The target is a CENP-V/GFA domain-containing protein from Botryosphaeriaceae.

Target sequence: MSYTGGCQCGKVKYTFTSEPIHTALCYCTNCQRQTGSTNTASLTVAQQSFTSTGAAPKVYSRKSDAGADVHNHFCGDCGTTCWLTGTLADSVGMLNVRIGTLDDLTLNQKWAPKMEVYCREKYAWLPKLEGTKAFDAMVTAEAIEPFKKGAQ

Starting minibinder: GDDDEEFEGGISLSMLAEFFKILYEMAKDYMSDEDRKKFEEALRKGDPKKYPDLFEKIEKAAENEEFQKKYKDEFEELMDLFFAYMDDLLFQ

A model of the two together, with the target as the first chain:
């Protein structure tokens, strides 16, 4: 099945063919600044299933907290951010799609966010969401230590 | 060491590989011989572009009812950590 989306003016377009690997909200201050809002909402999809199908977007690049390049692909005419890539994301074959750019917005009910990250930055006046796993801040390497013993 | 690309809090690509090794140890007995061989080769070569394919193999194995009886809660917790770590590493 092919899923489609694009920017507000319709010039930038994309398709992807696989179900999202992951769905999340991010409340970090960088995500707030990038959107001019309270958070981002994104799908993570396999890059091999994703194709840019319209006009070439413009790209804004920054360094992530991990020191990798993160690339924001947006329409140069209307300003809509459609997807993100990055040097580390490319190395693992993944990218993020902004959920508000899907052509069929009812898919966002099917693909409701499973996770909320950087909840330390979440405004108190936002409601509690049901069915999500919430994290206050960055997950560290120490979090997986209990699982290293479980395979014995 | 010098080759360890750790950032604040121990974030690195080597950590994503560690997640897949742990997930594989849970799921390997619930995979076909072909999938096990492909998974092990990908881990040995350290080719992270194969990670979406490896994730697909893990999900397929996790559909097995005996896997669910043995690992459901532990698997769900580990997958939550994996995605929180991945999102933070890749896009934040």
């Amino acid at each position: 099945m092919s899923y489609t989306g694009g920017c507000q003016c319709g010039k930038v377009k994309y398709t992807f063919t696989s179900e999202p690997i992951h769905t999340a909200l991010c409340y970090c201050t960088n995500c707030q600044r990038q959107t001019g809002s309270t958070n981002t909402a994104s799908l993570t999809v396999a890059q091999q299933s994703f194709t840019s199908t319209g006009a070439a977007p413009k790209v804004y690049s920054r360094k992530s907290d991990a020191g990798a390049d993160v690339h924001n692909h947006f329409c140069g005419d209307c300003g809509t951010t459609c997807w993100l890539t990055g040097t580390l994301a490319d190395s693992v074959g993944m990218l993020n799609v902004r959920i508000g750019t899907l052509d069929d917005l009812t898919l966002n009910q099917k693909w409701a966010p499973k996770m909320e990250v950087y909840c330390r930055e979440k405004y108190a006046w936002l409601p509690k969401l049901e069915g999500t796993k919430a994290f206050d801040a960055m997950v560290t390497a120490e979090a997986i230590e209990p699982f290293k013993k479980g395979a014995q | 060491g010098d080759d360890d690309e750790e950032f604040e809090g121990g974030i690195s690509l080597s950590m994503l590989a560690e997640f897949f090794k742990i997930l594989y140890e849970m799921a390997k007995d619930y995979m076909s011989d072909e999938d096990r061989k492909k998974f092990e080769e990908a881990l040995r070569k350290g080719d992270p572009k194969k990670y979406p394919d490896l994730f697909e193999k893990i999900e397929k194995a996790a559909e097995n009812e005996e896997f669910q009886k043995k690992y459901k809660d532990e698997f769900e917790e580990l997958m939550d950590l994996f995605f929180a770590y991945m999102d933070d590493l890749l896009f934040q």

Every structure and binding outcome here comes from computation, and nothing was measured.

## Design 1: D87Q

Asp87, in the binder's last helix, only grazed the target's Asn96 and Val117. Swapping it for glutamine was predicted to be harmless, and the starting sequence remained the template for further swaps. Gln87 reached the target's Ala24 and hydrogen-bonded to Thr44 and Asn96. However, the binder shifted and lost contacts around target residues 90–92, which may have offset the new bonds.

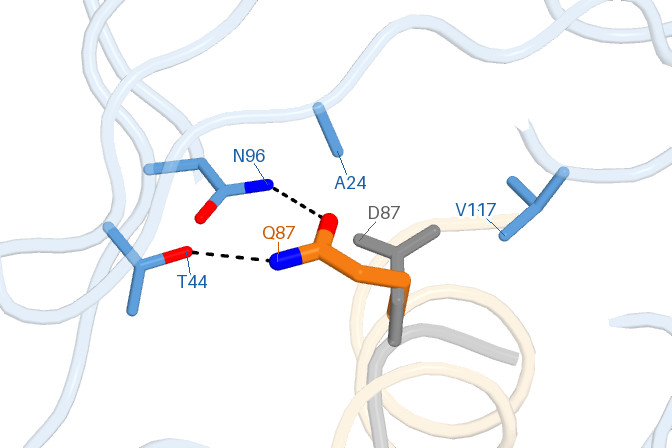
D87Q near Ala24, Thr44, Asn96 and Val117, with the old side chain gray, the new one orange and target residues blue. Here and below, any dashes link polar atoms that lie close in one sampled model; the discussion ignores those that don't recur across predictions.

## Design 2: D80M and L90K

In the same helix, Asp80 lay against the target's Lys133, while Leu90 nestled among its Leu88, Ala89, Val92 and Met94. Computed binding went down, and the pair was dropped. The complex was too uncertain for new contacts to be read. A charged lysine in that greasy patch is a plausible cause, though D80M may have contributed.

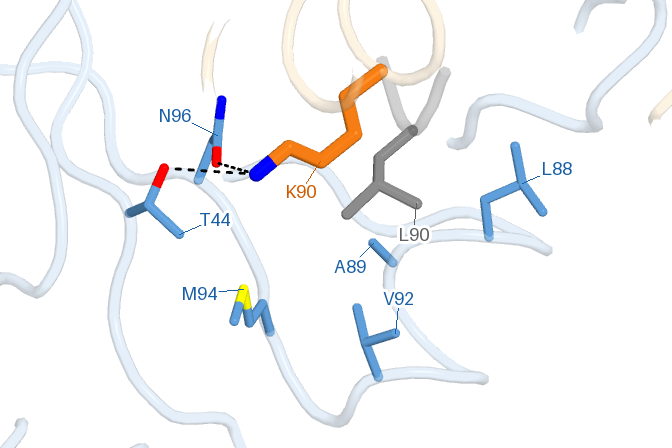
L90K with the target's Leu88, Ala89, Val92 and Met94.

## Design 3: D88M

The binder's Asp88 hydrogen-bonded to the target's Tyr118 and touched Met138. Methionine here gave a predicted gain, and this design became the template. Met88 gave up the hydrogen bond but lay against the target's Val117, Tyr118, Ala137 and Met138. This largely nonpolar site probably suits a flexible hydrophobic chain better than a carboxylate, which is costly to strip of water.

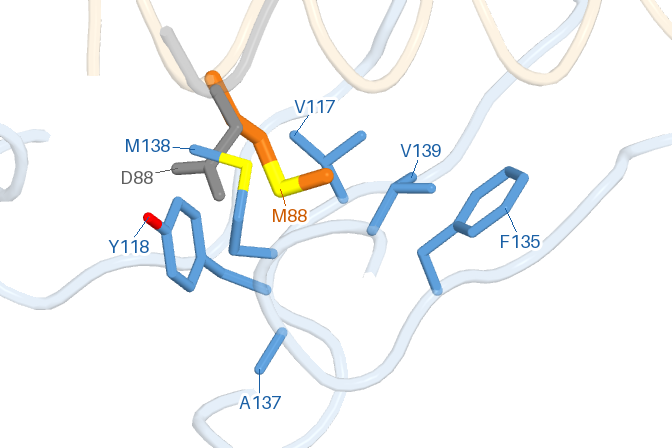
D88M among the target's Val117, Tyr118, Ala137 and Met138.

## Design 4: Y85L

Tyr85, also in the binder's last helix, covered the target's Met138 and Val139. The swap to leucine was predicted to be harmful and was not kept. Leu85 held on to Val139 but lost Met138, suggesting that the broad ring spans this loop better than a shorter, branched chain.

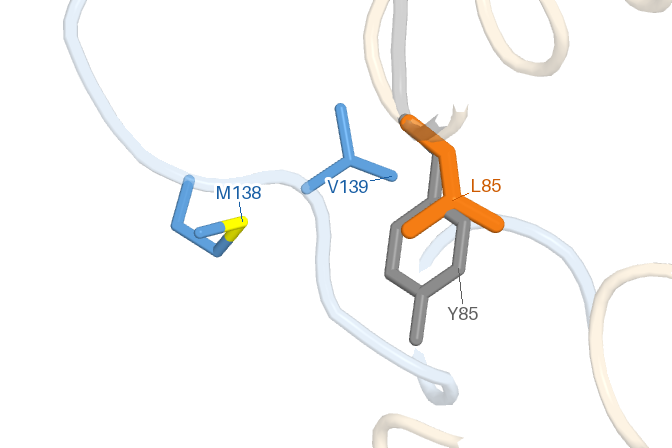
Y85L beside the target's Met138 and Val139.

## Design 5: E77K

The binder's Glu77 rested against the target's Phe147. Reversing its charge left computed binding about level, so the template stood. Lys77 touched the same ring, probably because the contact relies on the hydrocarbon stem that both residues share.

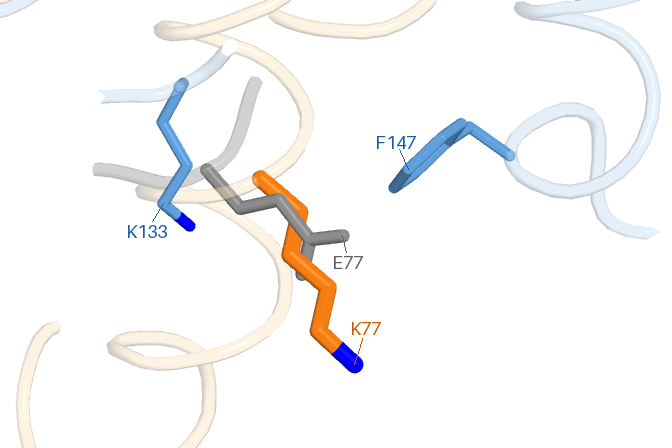
E77K with the target's Lys133 and Phe147.

## Design 6: E25V and L81M

Glu25, in the binder's second helix, had no lasting partner on the target, whereas Leu81 sat among the target's Phe135, Val139, Ala143 and Phe147. Together the swaps were predicted to be tolerated, without displacing the template. Val25 reached the target's Ala151, and Met81 kept the leucine's neighbors while adding Ile144. Leucine may already have filled this site well enough.

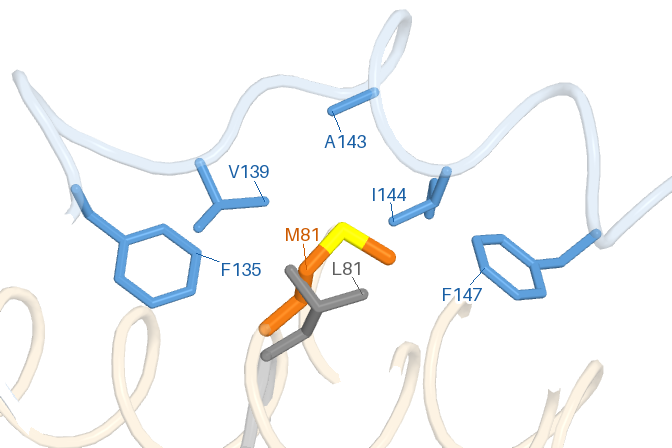
L81M among the target's Phe135, Val139, Ala143, Ile144 and Phe147.

## Design 7: L13H

Leu13, in the binder's second helix, leaned on the target's Leu88. Histidine made little difference to predicted binding and was not adopted. His13 only brushed the target's Leu88 and Ser91, so the original hydrophobic contact probably contributed little.

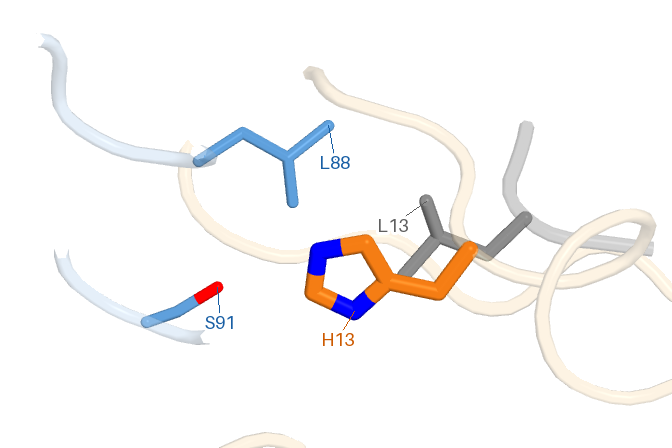
L13H near the target's Leu88 and Ser91.

## Design 8: K49R and F83L

Lys49, in the binder's fourth helix, made no consistent target contact in this template, while Phe83 lay against the target's Ile21 and His22. The pair was predicted to be advantageous, and both swaps entered the template. Arg49 met the target's Ser91, and Leu83 retained only His22. Arginine's reach or an easier fit for the smaller leucine could explain this, but neither swap was tested alone.

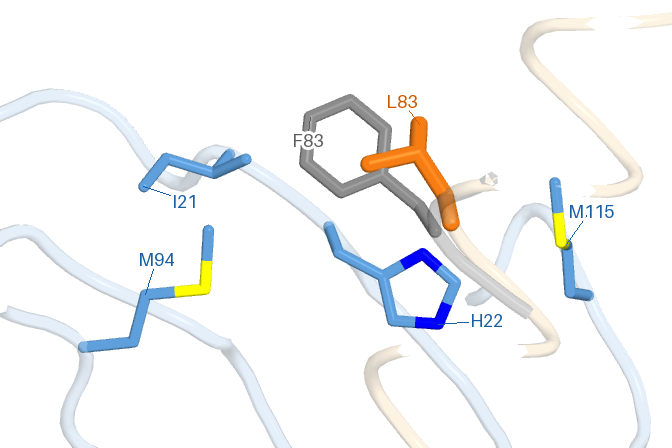
F83L with the target's Ile21, His22, Met94 and Met115.

## Design 9: E59R

Glu59, in the binder's fourth helix, did not engage the target. With arginine there, computed binding held about steady, and the template was unchanged. Arg59 found no partner either, which probably explains why the charge mattered so little.

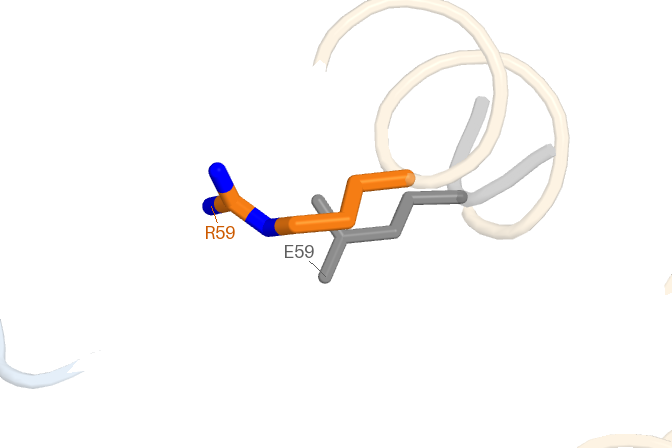
E59R, with no target residue close enough to be drawn.

## Design 10: L83R and F91L

The binder's Leu83 touched the target's His22. Its Phe91 nestled among the target's Leu84, Thr85, Ala89, Met94, Leu95 and Asn96, with a backbone hydrogen bond to Arg62. The predicted loss was large, and both swaps were discarded. Leu91 touched only the target's Cys26 and Asn96 and lacked the backbone bond. Arg83 added the target's Met115 but brought its positive charge close to Lys114. An underfilled pocket and charge repulsion could both have contributed.

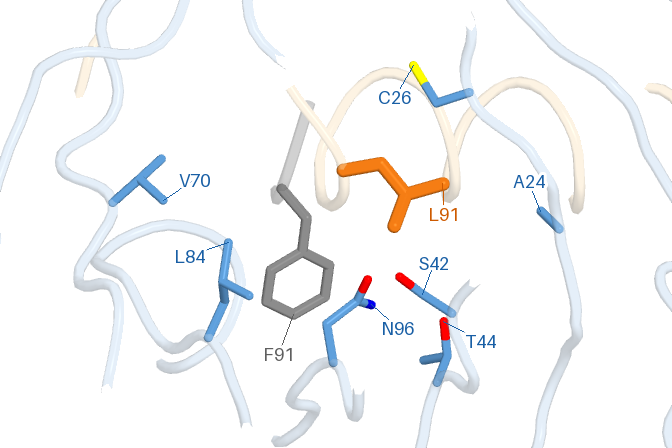
F91L near the target's Cys26, Val70, Leu84 and Asn96.

## Design 11: P52Q

Pro52, in the binder's fourth helix, contacted the target's Val92. Glutamine was predicted to be tolerated but was not carried forward. Gln52 merely skimmed the target's Gln48, Val92 and Gly93, suggesting that this template depended little on the proline's contact.

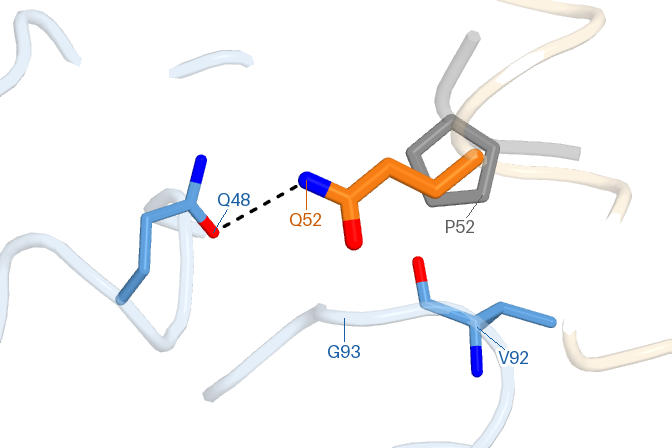
P52Q near the target's Gln48, Val92 and Gly93.

## Design 12: F55T and A84G

The binder's Phe55 lightly touched the target's Ile21, and its Ala84 sat against the target's Phe135. Computed binding fell sharply, so the template stayed. Thr55 had no persistent contact, and Gly84 lost Phe135, only grazing the target's His22, Met115 and Val139. Glycine may have left a gap and loosened the helix, while losing the ring at 55 may have weakened the binder's own packing. Their effects cannot be separated.

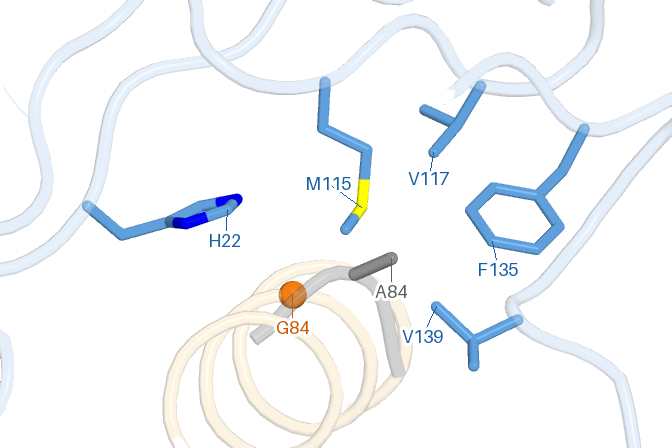
A84G with the target's His22, Met115, Phe135 and Val139.

## Design 13: P48S

Pro48, in the binder's fourth helix, lay against the target's Leu88 and Ser91. Serine was predicted to be helpful and joined the template. Ser48 hydrogen-bonded to the backbone of the target's Ser91 and touched Val92. Unlike proline, serine can donate hydrogen bonds, which probably suits this stretch of backbone. Contacts also changed elsewhere, with the binder's Glu18 meeting the target's Ile144 and Lys148.

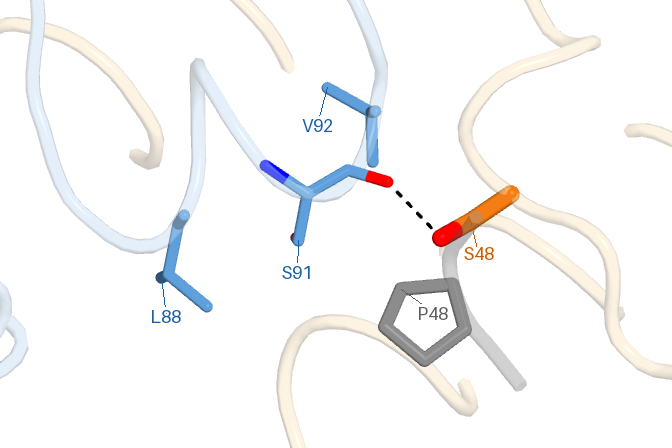
P48S beside the target's Leu88, Ser91 and Val92.

## Design 14: E74M and D87Q

In the binder's last helix, Glu74 made only glancing contact with the target's Phe147, and Asp87 touched the target's His22. This combination was predicted to be damaging and was set aside. Met74 lay against the target's Phe147 and Gly150, while Gln87 touched His22 and Ala24 and again hydrogen-bonded to Thr44 and Asn96. These added contacts do not explain the loss. D87Q alone had been neutral, but on a different template, so E74M cannot simply be blamed.

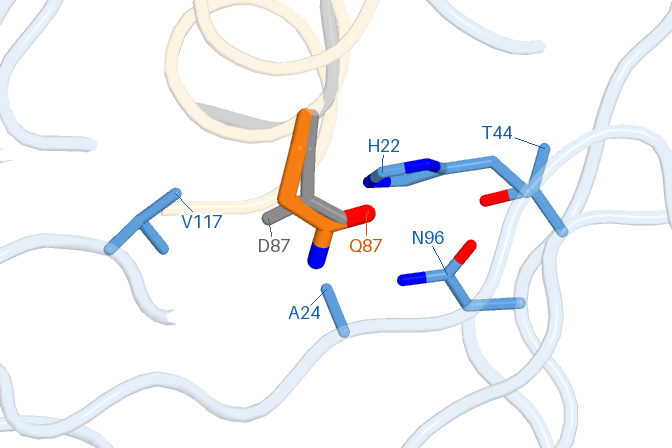
D87Q with the target's His22, Ala24, Thr44 and Asn96.

## Design 15: L90A

The binder's Leu90 still contacted the target's Leu88, Ala89, Val92 and Met94. Trimming it to alanine caused a large predicted loss, and the swap was rejected. Ala90 no longer reached Val92 or Met94, and the binder's Ser48 lost its hydrogen bond to the target's Ser91. Leucine's hydrophobic bulk probably anchors this region, which also fits the loss in the design containing L90K.

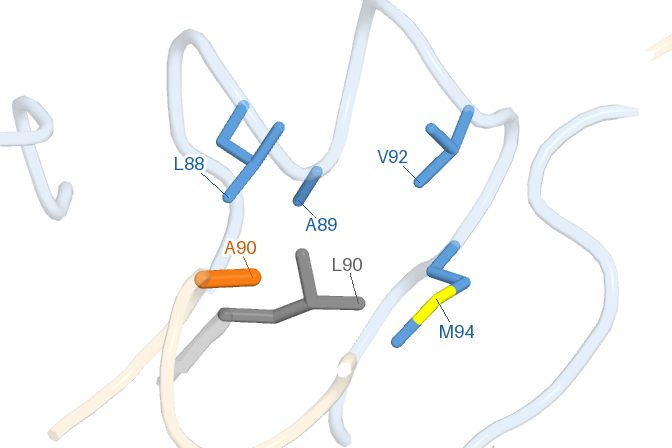
L90A with the target's Leu88, Ala89, Val92 and Met94.

## The resulting binder

Design 13 was the best overall, carrying P48S, K49R, F83L and D88M. Its predicted binding was far better than that of the start, and its interface was modelled with confidence.

Final sequence: GDDDEEFEGGISLSMLAEFFKILYEMAKDYMSDEDRKKFEEALRKGDSRKYPDLFEKIEKAAENEEFQKKYKDEFEELMDLFLAYMDMLLFQ

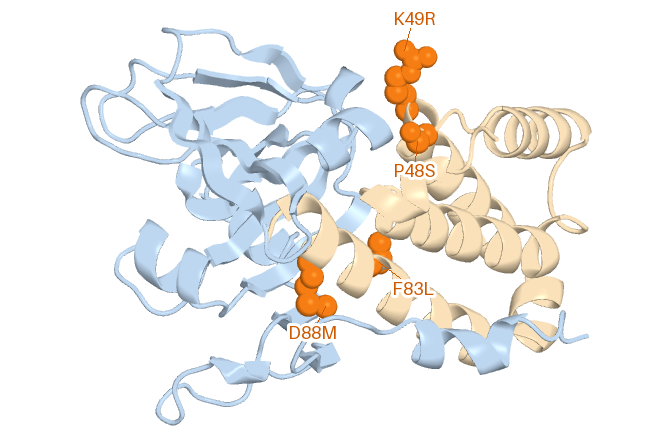
The final complex, with the target pale blue, the binder pale orange and the side chains changed from the start as orange spheres.

## What this target wants

The predictions favor a mostly hydrophobic face along the binder's last helix. They support leucine at 90 against the target's Val92 and Met94, methionine at 88 by its Val117, Tyr118 and Met138, and tyrosine at 85 across its Met138 and Val139. The binder's Phe91, Ala84 and Phe55 also look worth keeping, although each was changed only in a pair.

Nearby, the models favor serine at binder position 48, bonding to the backbone of the target's Ser91, along with the Arg49 and Leu83 combination. Leucine or methionine appears to suit position 81, beside the target's Phe135 and Phe147. Binder positions 13, 52, 59 and 77 tolerated the swaps tried.

The predictions argue against shrinking the hydrophobic anchors and, less firmly, against lysine at binder position 90, arginine at 83 or glycine at 84. Extra contacts alone were no guide, since the new hydrogen bonds from the binder's Gln87 never came with a predicted gain.